# Side-chain swaps in an antibody Fv against ClpS

Target, the ATP-dependent Clp protease adapter protein ClpS from Legionella pneumophila: MSRQNLEEIIQTGIADTELSTEISTAIKRPRKYKVLLLNDDYTPMDFVVEVLKHFFHLNEEVAIQVMLQVHFQGKGVCGVFTRDIAETKVALVNEYARMNQHPLLSSMEPE

Starting Fv, with VH and VL each numbered sequentially: VH: EVQLVQSGAEVKKPGASVKVSCKASGYTFTSHVMHWVRQAPGQGLEWIGYIDPSDGEATYARKFQGRVTMTADTSTSTVYMELSSLRSEDTAVYYCARASELSPLALHYWGQGTLVTVSS VL: DVQVTQSPSSLSASVGDRVTITCRSSQSLYVYKDIYPLSWYLHKPGKAPQLLIYEASKRASGVPDRFSGSGSGTDFTLTISSLQPEDFATYYCQQAEKNSMTFGQGTKVEIK

In silico complex, binder last:
């Protein structure tokens, strides 16, 4: 490959890089979503802690604090994820709660 | 890194209203509720209520129900507390405060305070 | 609403003294396992309050080891094992419940 051919590739790459950088920046920083648990007066606190540890990988101390946030403030933030991951977490939590016959609800909203 | 910066001192007459602002930075604004606490001269701390910036819902202490309104502006990361029908006993330093990351029930971050004076 | 009452209202002490302040709630503060939403604050004129203790017994970040909290149910204690010059202040306990927070009336710790 000649030096001139390399320069043409670099020059083309510069123009594509500027457009690609804008597209890649938009792609690399996708909108993030908060995943929430919503308080109800029926789901046991132990179950909420279990959900937080299992689906959000929180250690017990942190899971308890998020559960207290849910209990005392009506809702708690379980984590922040890209849209696809957040949707999956919400679906898995809601399915798990219903399988265990609890009304616990997970939702998501933009960060 | 968490910072809560409040608006400046206010002087009001009885019967007026006051609106105090608290601009938050250094964290995800909608992930934590914001509390308001006041201290009148020679008195202890008094909790007023809190607002959840994520949905704009607020909870007020019984004493202030009907006279206080809290709002949040997510575009500026700012919480407001408006107290109406002011009386001389509403003269106090008003603080915004946020809970620690380790406990949602303990107030770790505090604004610098806003003196509101109600006098004839 | 749950009320909290501190004792004493004020005390005089010297540097190096052991200081004990109590906080009594009108009903049990139990919420989950051994968690009691009872916090302690230090407050000096012209400054914002400083969180010392949360969940009855846990020290907040940066709080020196001389501060400790204990208690359960309705009876809680803040202890300063060896009072330092910077510890002369007013101390408040604070409870939290689902729809309210309540502070004690305060305990002023003064130089003897």
């Amino acid at each position: 490959m000649s030096r001139q051919n390399l320069e043409e590739i670099i020059q083309t790459g510069i123009a594509d890089t500027e457009l690609s950088t804008e597209i890649s920046t938009a792609i690399k920083r996708p909108r993030k979503y908060k995943v929430l648990l919503l308080n109800d007066d029926y789901t046991p606190m132990d179950f909420v802690v279990e959900v937080l540890k299992h689906f959000f990988h929180l250690n017990e101390e942190v899971a308890i604090q998020v559960m207290l946030q849910v209990h005392f403030q009506g809702k708690g933030v379980c984590g922040v994820f890209t849209r696809d991951i957040a949707e999956t977490k919400v679906a898995l939590v809601n399915e798990y709660a219903r399988m265990n016959q609890h009304p616990l609800l997970s939702s998501m909203e933009p960060e | 890194e968490v910072q809560l910066v409040q608006s400046g001192a206010e002087v009001k007459k009885p019967g007026a209203s006051v609106k105090v602002s608290c601009k938050a930075s250094g964290y995800t604004f909608t992930s934590h509720v914001m509390h308001w606490v006041r201290q009148a001269p020679g008195q202890g701390l008094e909790w007023i209520g809190y607002i959840d910036p994520s949905d704009g819902e607020a909870t007020y202490a019984r004493k202030f129900q009907g006279r206080v309104t809290m709002t949040a502006d997510t575009s500026t990361s700012t919480v407001y507390m408006e107290l109406s029908s002011l009386r001389s006993e509403d003269t106090a330093v008003y603080y915004c405060a946020r809970a620690s990351e380790l406990s949602p029930l303990a107030l770790h971050y505090w604004g610098q305070g806003t003196l509101v004076t109600v006098s004839s | 609403d749950v009320q909290v009452t501190q004792s004493p209202s004020s005390l005089s002490a010297s540097v190096g003294d052991r200081v004990t302040i109590t906080c009594r709630s009108s009903q049990s503060l139990y919420v989950y396992k051994d968690i009691y939403p009872l916090s302690w604050y230090l407050h000096k004129p012209g400054k914002a309050p400083q969180l010392l203790i949360y969940e009855a017994s846990k020290r907040a970040s940066g709080v020196p080891d001389r501060f400790s909290g204990s208690g359960s149910g309705t009876d809680f204690t803040l202890t300063i094992s060896s009072l330092q010059p910077e510890d002369f202040a007013t101390y408040y306990c604070q409870q939290a419940e689902k729809n309210s927070m309540t502070f004690g009336q305060g305990t002023k710790v003064e130089i003897k």

All structures and binding outcomes here are computed predictions, untested by experiment.

## Step 1: VH Tyr50Gln + VL Val31Met

VH Tyr50 grazes target Phe72 and Gln73, while VL Val31 rests on target Leu68 and Phe72. What do glutamine and methionine do here?

Prediction: The pair is slightly inferior by the score. VL Met31 keeps both partners, but VH Gln50 has none. VH Asp52 and Asp55 both lose their salt bridges to target Lys75, which may explain the dip.

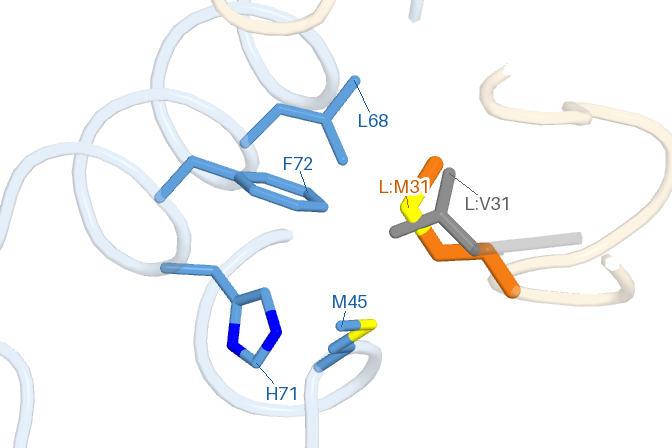
VL Val31Met, with the old side chain gray, the new one orange, and target Met45, Leu68, His71 and Phe72 blue. The close-ups each come from a single predicted structure, whose polar contacts are dashed; only those that persist from model to model count as bonds in the text.

## Step 2: VL Lys33Asn + VL Lys98Asn

These lysines form salt bridges with target Glu60 and Asp41, respectively. How do asparagines compare?

Prediction: They are predicted to diminish binding. Both bridges vanish, and new contacts with target Met45 and Phe72 apparently cannot replace the charge pairing.

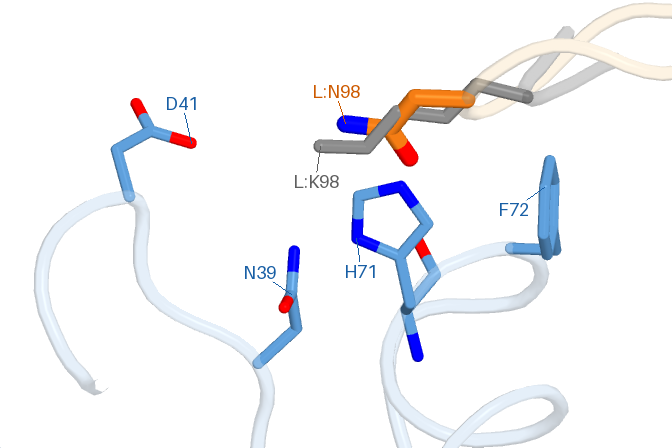
VL Lys98Asn beside target Asn39, Asp41, His71 and Phe72.

## Step 3: VH Thr28Asn + VH Pro104Asn

VH Thr28 hydrogen-bonds to target Glu111, and VH Pro104 lies against target Gln65, Leu68 and Gln69. What if both become asparagine?

Prediction: The score barely moves. VH Asn28 disengages, while VH Asn104 bonds to the backbone of target Gln65 and touches Gln69, perhaps offsetting the loss.

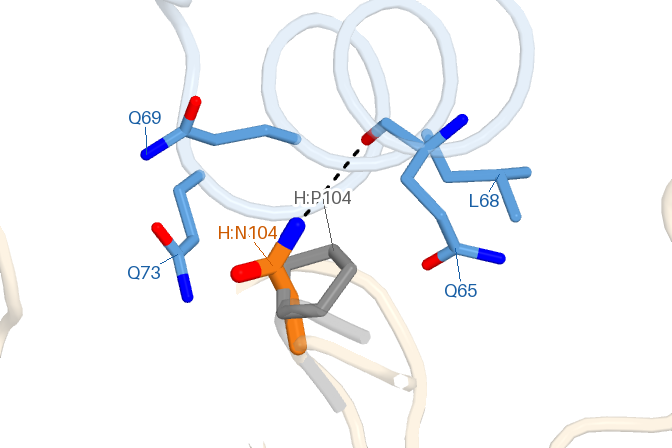
VH Pro104Asn with target Gln65, Leu68, Gln69 and Gln73.

## Step 4: VH Leu102Thr + VL Tyr32Phe

VH Leu102 brushes target Gln65. VL Tyr32 nestles among target Met45, Asp46, Val49, Ile64 and Met67, hydrogen-bonding to Asp46. How do threonine and phenylalanine fare?

Prediction: Expected binding is about the same. VH Thr102 stays marginal, and VL Phe32 keeps the packing without the hydrogen bond, suggesting that the ring matters more than its hydroxyl.

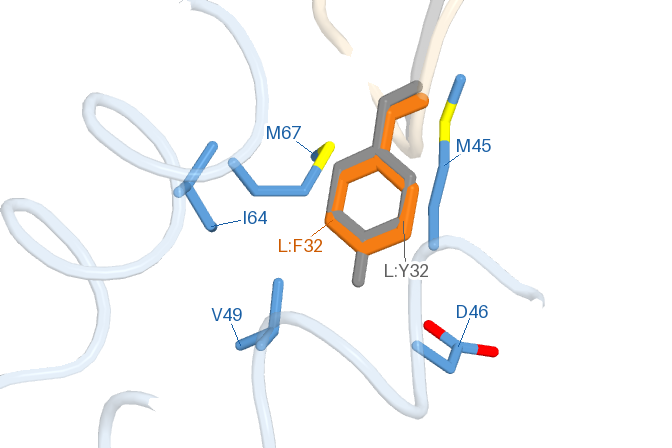
VL Tyr32Phe among target Met45, Asp46, Val49, Ile64 and Met67.

## Step 5: VH Tyr50His + VH Leu102His

The tyrosine skims target Phe72 and Gln73, and the leucine skims target Gln65. What follows from histidine at both?

Prediction: The design scores level with the parent sequence. VH His50 has no lasting contact. The VH His102 backbone bonds to target Gln65 as VL Glu55 releases it, plausibly an even trade.

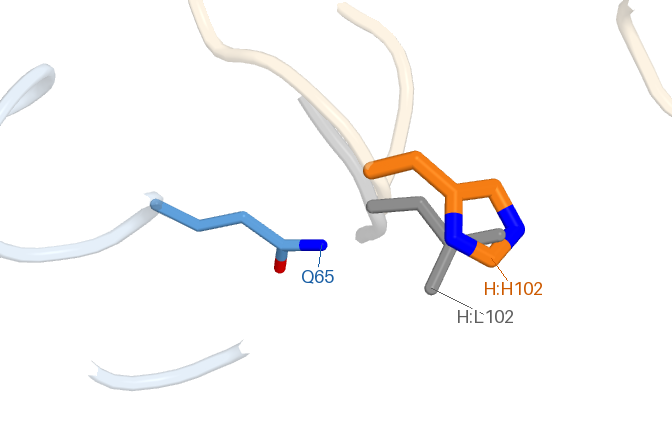
VH Leu102His beside target Gln65.

## Step 6: VH Pro104Leu + VL Tyr32Val

The proline meets the target helix around Leu68, and the tyrosine covers the target's Met45 patch. What do leucine and valine bring?

Prediction: This pair is predicted to diminish binding sharply. VH Leu104 adds target Gln73, but VL Val32 loses target Asp46, Val49 and Ile64, and some bonds to target Lys75 go too. Valine is probably too short for the patch, though neither swap is tested alone.

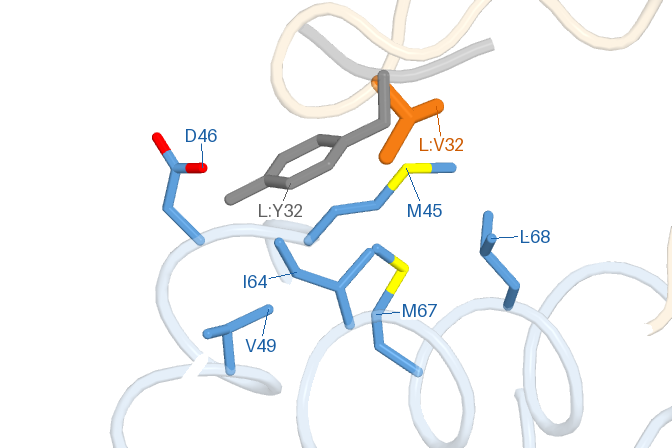
VL Tyr32Val with target Met45, Asp46, Val49, Ile64, Met67 and Leu68.

## Step 7: VH Thr30Glu + VH Val33Thr

VH Thr30 hydrogen-bonds to target Lys34, and VH Val33 leans on target Gln73. How do more polar replacements perform?

Prediction: They are inferior by the score. VH Thr33 bonds to target Gln73, but VH Glu30 hardly reaches target Lys34. The lost bonds, or the cost of burying a hydroxyl, may be responsible.

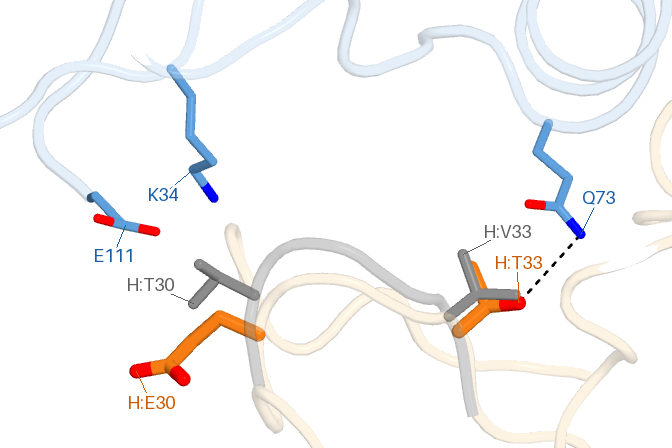
VH Thr30Glu + VH Val33Thr near target Lys34, Gln73 and Glu111.

## Step 8: VH Thr30Asp + VL Tyr32Phe

The threonine bonds to target Lys34, the tyrosine to target Asp46. What happens with aspartate and phenylalanine?

Prediction: Modelled binding holds steady. VH Asp30 forms a salt bridge with target Lys34, likely standing in for the hydrogen bonds, and VL Phe32 preserves the ring's packing.

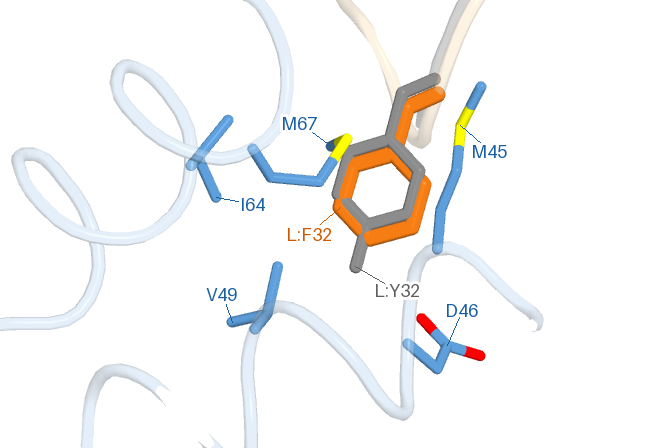
VL Tyr32Phe against target Met45, Asp46, Val49, Ile64 and Met67.

## Step 9: VH Asp55His + VL Tyr32Phe

VH Asp55 pairs with target Lys75, and VL Tyr32 occupies the target's Met45 patch. Do histidine and phenylalanine shift the balance?

Prediction: By the score, hardly at all. VH His55 hydrogen-bonds to target Lys75 and Glu109, apparently compensating for the salt bridge, while VL Phe32 still fills the patch.

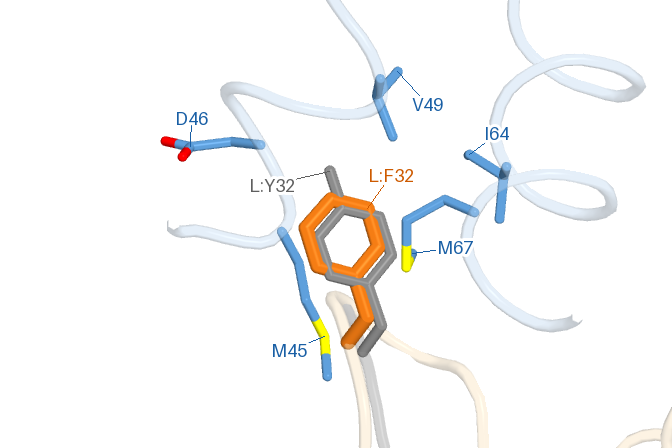
VL Tyr32Phe facing target Met45, Asp46, Val49, Ile64 and Met67.

## Step 10: VH Ser31Ile + VH Pro104His

The serine lightly touches target Lys34, Gln69 and Val77, and the proline sits on target Gln65, Leu68 and Gln69. What does added bulk do?

Prediction: The result is a near tie. VH Ile31 reaches target Ile10, and VH His104 bonds to the target helix backbone, while VH Ser54 releases target Lys75. The contacts do not explain why the additions bring no gain.

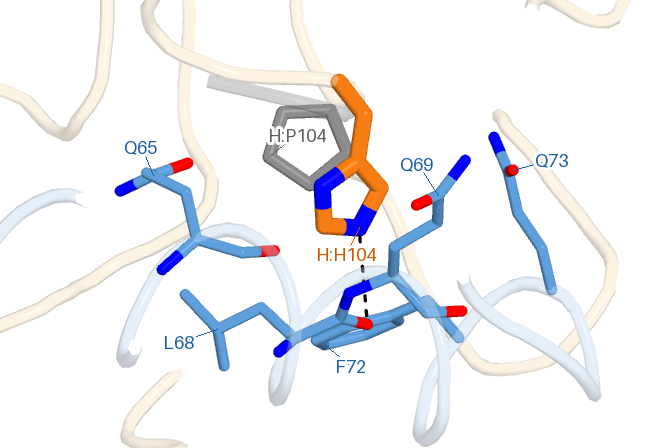
VH Pro104His along target Gln65, Leu68, Gln69, Phe72 and Gln73.

## Step 11: VH Thr30Asp + VL Tyr32Asn + VL Ala96Ile

The threonine holds target Lys34, the tyrosine spans the target's Met45 patch, and the alanine grazes target Phe72. How does this trio of swaps compare?

Prediction: It is predicted to diminish binding. VH Asp30 pairs with target Lys34, and VL Ile96 presses on target Phe72. VL Asn32 still bonds to target Asp46 but abandons Val49, Ile64 and Met67, so lost hydrophobic packing is the likely cause.

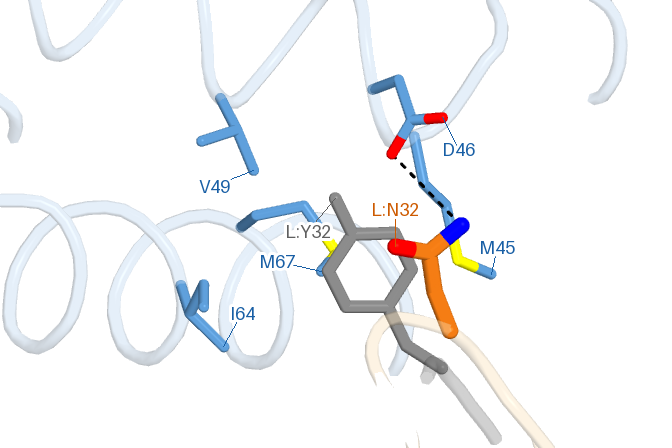
VL Tyr32Asn with target Met45, Asp46, Val49, Ile64 and Met67.

## Step 12: VH Leu102Val + VH Pro104Val + VL Lys98Arg

The leucine and proline face the target helix at Gln65, and the lysine pairs with target Asp41. What comes of two valines and an arginine?

Prediction: Together they are predicted to boost binding, and this design becomes the parent sequence. Both valine backbones bond to target Gln65, and VL Arg98 keeps the bridge while touching target His71 and Phe72. Valine offers a backbone NH that proline lacks, which may help, but no single swap can be credited.

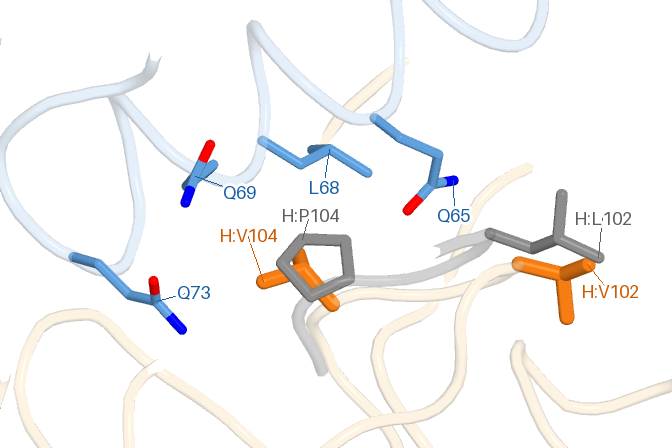
VH Pro104Val + VH Leu102Val beside target Gln65, Leu68, Gln69 and Gln73.

## Step 13: VH His32Tyr + VL Pro37Ala

VH His32 has no stable target partner, while VL Pro37 touches target Phe72. What do tyrosine and alanine change?

Prediction: The pair is superior by the score and is carried forward. Neither new residue holds the target, although VH Val104 gains target Gln73. The contacts explain little, and the effect may come through loop shape.

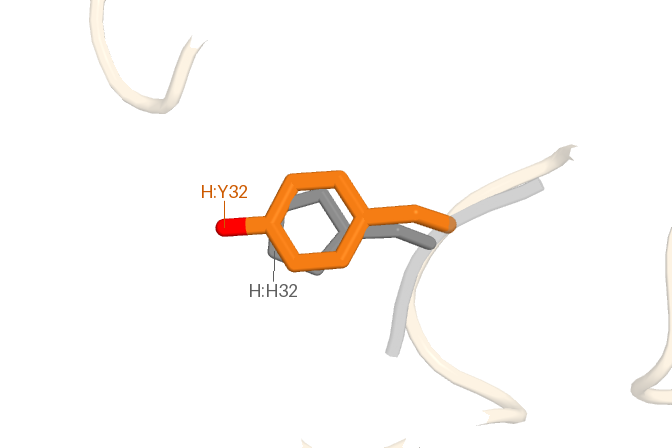
VH His32Tyr, with no target residue near enough to draw.

## Step 14: VH Val102Tyr + VH Val104Pro + VL Glu97Gln

Both valine backbones bond to target Gln65, with VH Val104 also against target Leu68, Gln69 and Gln73. VL Glu97 brushes target Phe72. How do the replacements fare?

Prediction: They are predicted to diminish binding slightly. VL Gln97 bonds to target His71, but both backbone bonds disappear, as do the hydrogen bonds from VL Tyr32 and Glu55. These losses probably outweigh the gains.

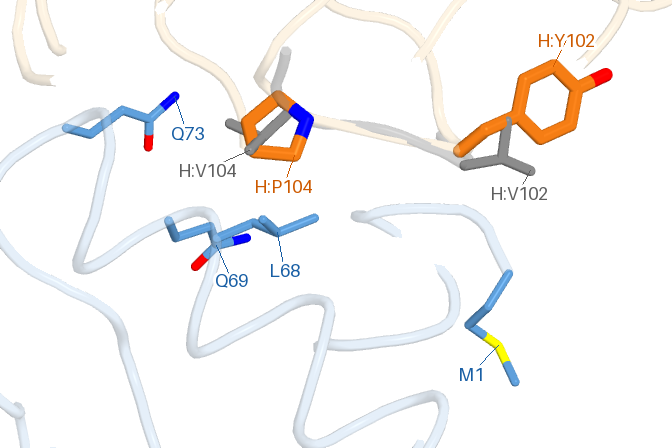
VH Val104Pro + VH Val102Tyr near target Met1, Leu68, Gln69 and Gln73, with the old binder overlaid on the new pose.

## Step 15: VH Ala99Ser + VL Arg98Lys

The alanine makes no lasting target contact, and the arginine pairs with target Asp41. What if they become serine and lysine?

Prediction: Computed binding is essentially unchanged, and the parent sequence stays. VH Ser99 remains uninvolved and VL Lys98 keeps the bridge, so either positive side chain seems to serve.

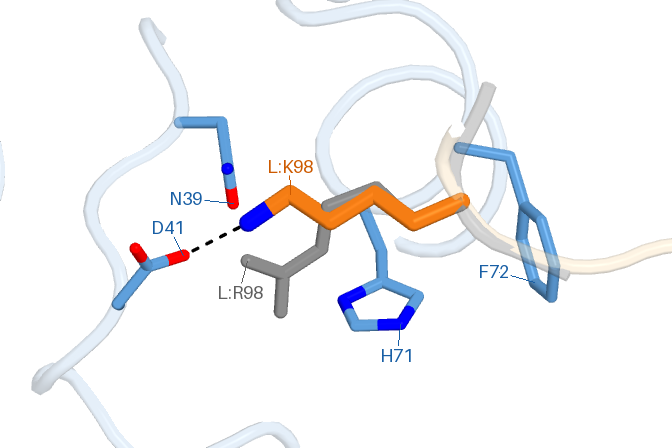
VL Arg98Lys near target Asn39, Asp41, His71 and Phe72.

## Step 16: VH Val104Gln + VL Glu97Ala

The valine rests on target Leu68, Gln69 and Gln73, and the glutamate skims target Phe72. What do glutamine and alanine do?

Prediction: By the score, this design is far inferior. VH Gln104 hydrogen-bonds to target Gln73 and VL Ala97 stays peripheral, but VL Arg98 loses its bridge to target Asp41. VL Glu97 may help position its neighbor, though the glutamine could also carry a cost.

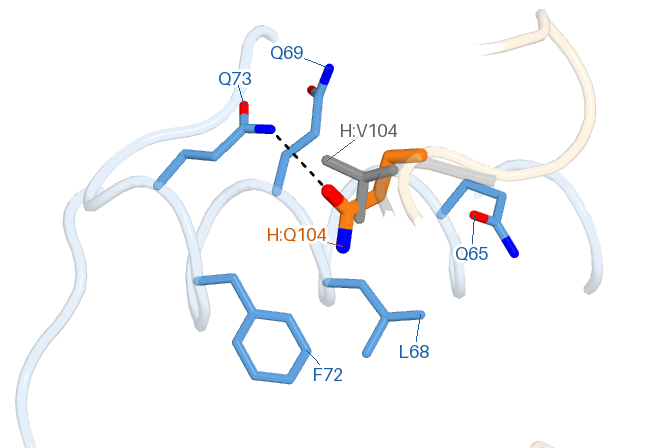
VH Val104Gln with target Gln65, Leu68, Gln69, Phe72 and Gln73.

## Step 17: VH Val33Leu + VL Glu97Ile

VH Val33 contacts target Gln73, and VL Glu97 lies at the edge of target Phe72. How do leucine and isoleucine compare?

Prediction: They are predicted to diminish binding. Their own contacts match the old ones, yet VH Val104 leaves target Gln73 and the bridge to target Asp41 breaks again, consistent with an indirect role for VL Glu97.

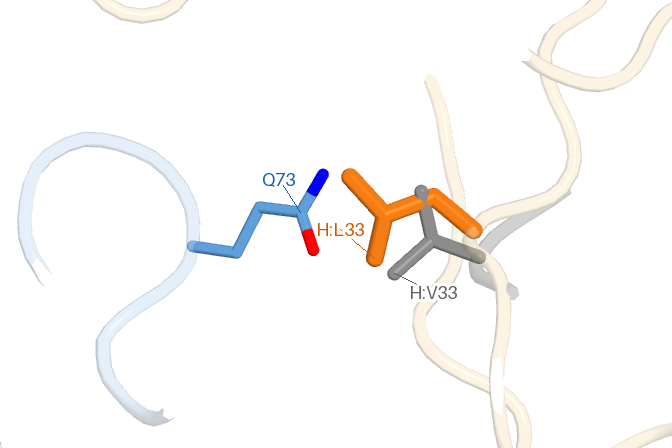
VH Val33Leu beside target Gln73.

## Step 18: VH Ala106Gly + VL Ser100Lys

Neither old residue steadily touches the target. What effect do glycine and lysine have?

Prediction: Slightly superior by the score, this design becomes the parent sequence. Neither new residue engages the target, but VL Ala37 now rests on target Phe72 and VL Asn99 bonds to it backbone to backbone, perhaps because the loops settle differently.

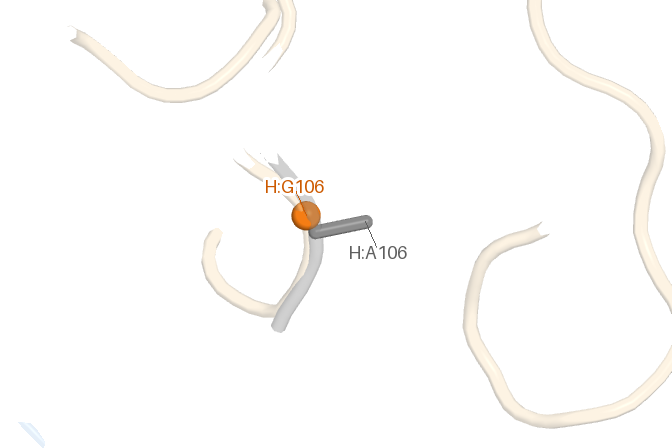
VH Ala106Gly, with no target residue close enough to show.

## Step 19: VL Val31Ile + VL Arg98Lys

The valine touches target Met45 and Phe72, and the arginine bridges to target Asp41. What results from isoleucine and lysine?

Prediction: The score is about equal, so neither swap is kept. Both preserve their partners, which probably cushions lost contacts elsewhere with target Phe72, Gln73 and Lys75.

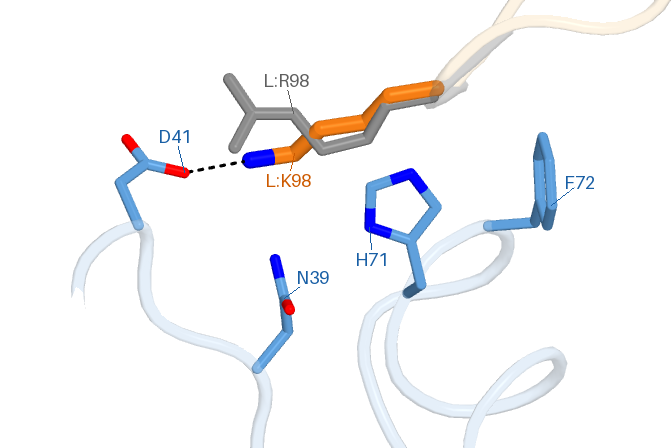
VL Arg98Lys beside target Asn39, Asp41, His71 and Phe72.

## The resulting design

The best design comes from step 18 and is far superior to the start by the score, with a confidently predicted interface. It carries VH His32Tyr + Leu102Val + Pro104Val + Ala106Gly and VL Pro37Ala + Lys98Arg + Ser100Lys.

Final sequence: VH: EVQLVQSGAEVKKPGASVKVSCKASGYTFTSYVMHWVRQAPGQGLEWIGYIDPSDGEATYARKFQGRVTMTADTSTSTVYMELSSLRSEDTAVYYCARASEVSVLGLHYWGQGTLVTVSS VL: DVQVTQSPSSLSASVGDRVTITCRSSQSLYVYKDIYALSWYLHKPGKAPQLLIYEASKRASGVPDRFSGSGSGTDFTLTISSLQPEDFATYYCQQAERNKMTFGQGTKVEIK

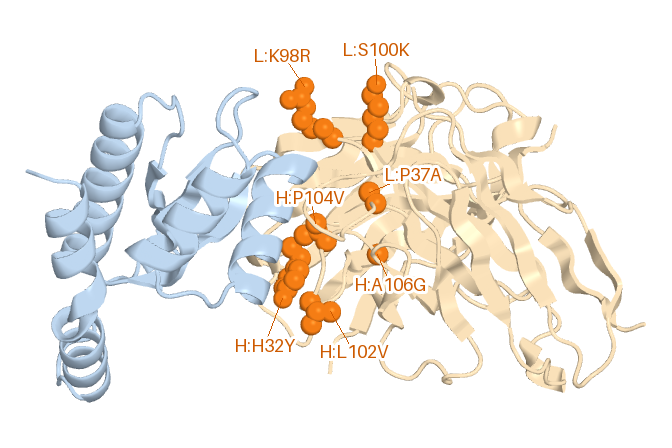
The final complex, with the target pale blue, the binder pale orange and side chains that differ from the start as orange spheres.

## What ClpS wants from a binder

The predictions favor an aromatic ring at VL 32, tyrosine or phenylalanine, covering target Met45, Val49, Ile64 and Met67. They also favor nonpolar packing around target Leu68, Phe72 and Gln73, supplied by VH Val33, Val104 and Leu105 and by VL Val31, Ile35, Ala37 and Ala96.

Around this core, the favored designs match charges: lysine or arginine at VL 98 for target Asp41, VL Lys33 for target Glu60, and acidic or hydrogen-bonding residues at VH 52, 54 and 55 for target Lys75. Threonine or aspartate at VH 30 suits target Lys34. Loop residues with no direct contact may also be worth varying.

Because the swaps came in groups, the warnings are inferences. The predictions disfavor small side chains at VL 32, removing both positive charges at VL 33 and 98, and replacing VH Val33 or VL Glu97, especially exchanging that glutamate for a nonpolar residue.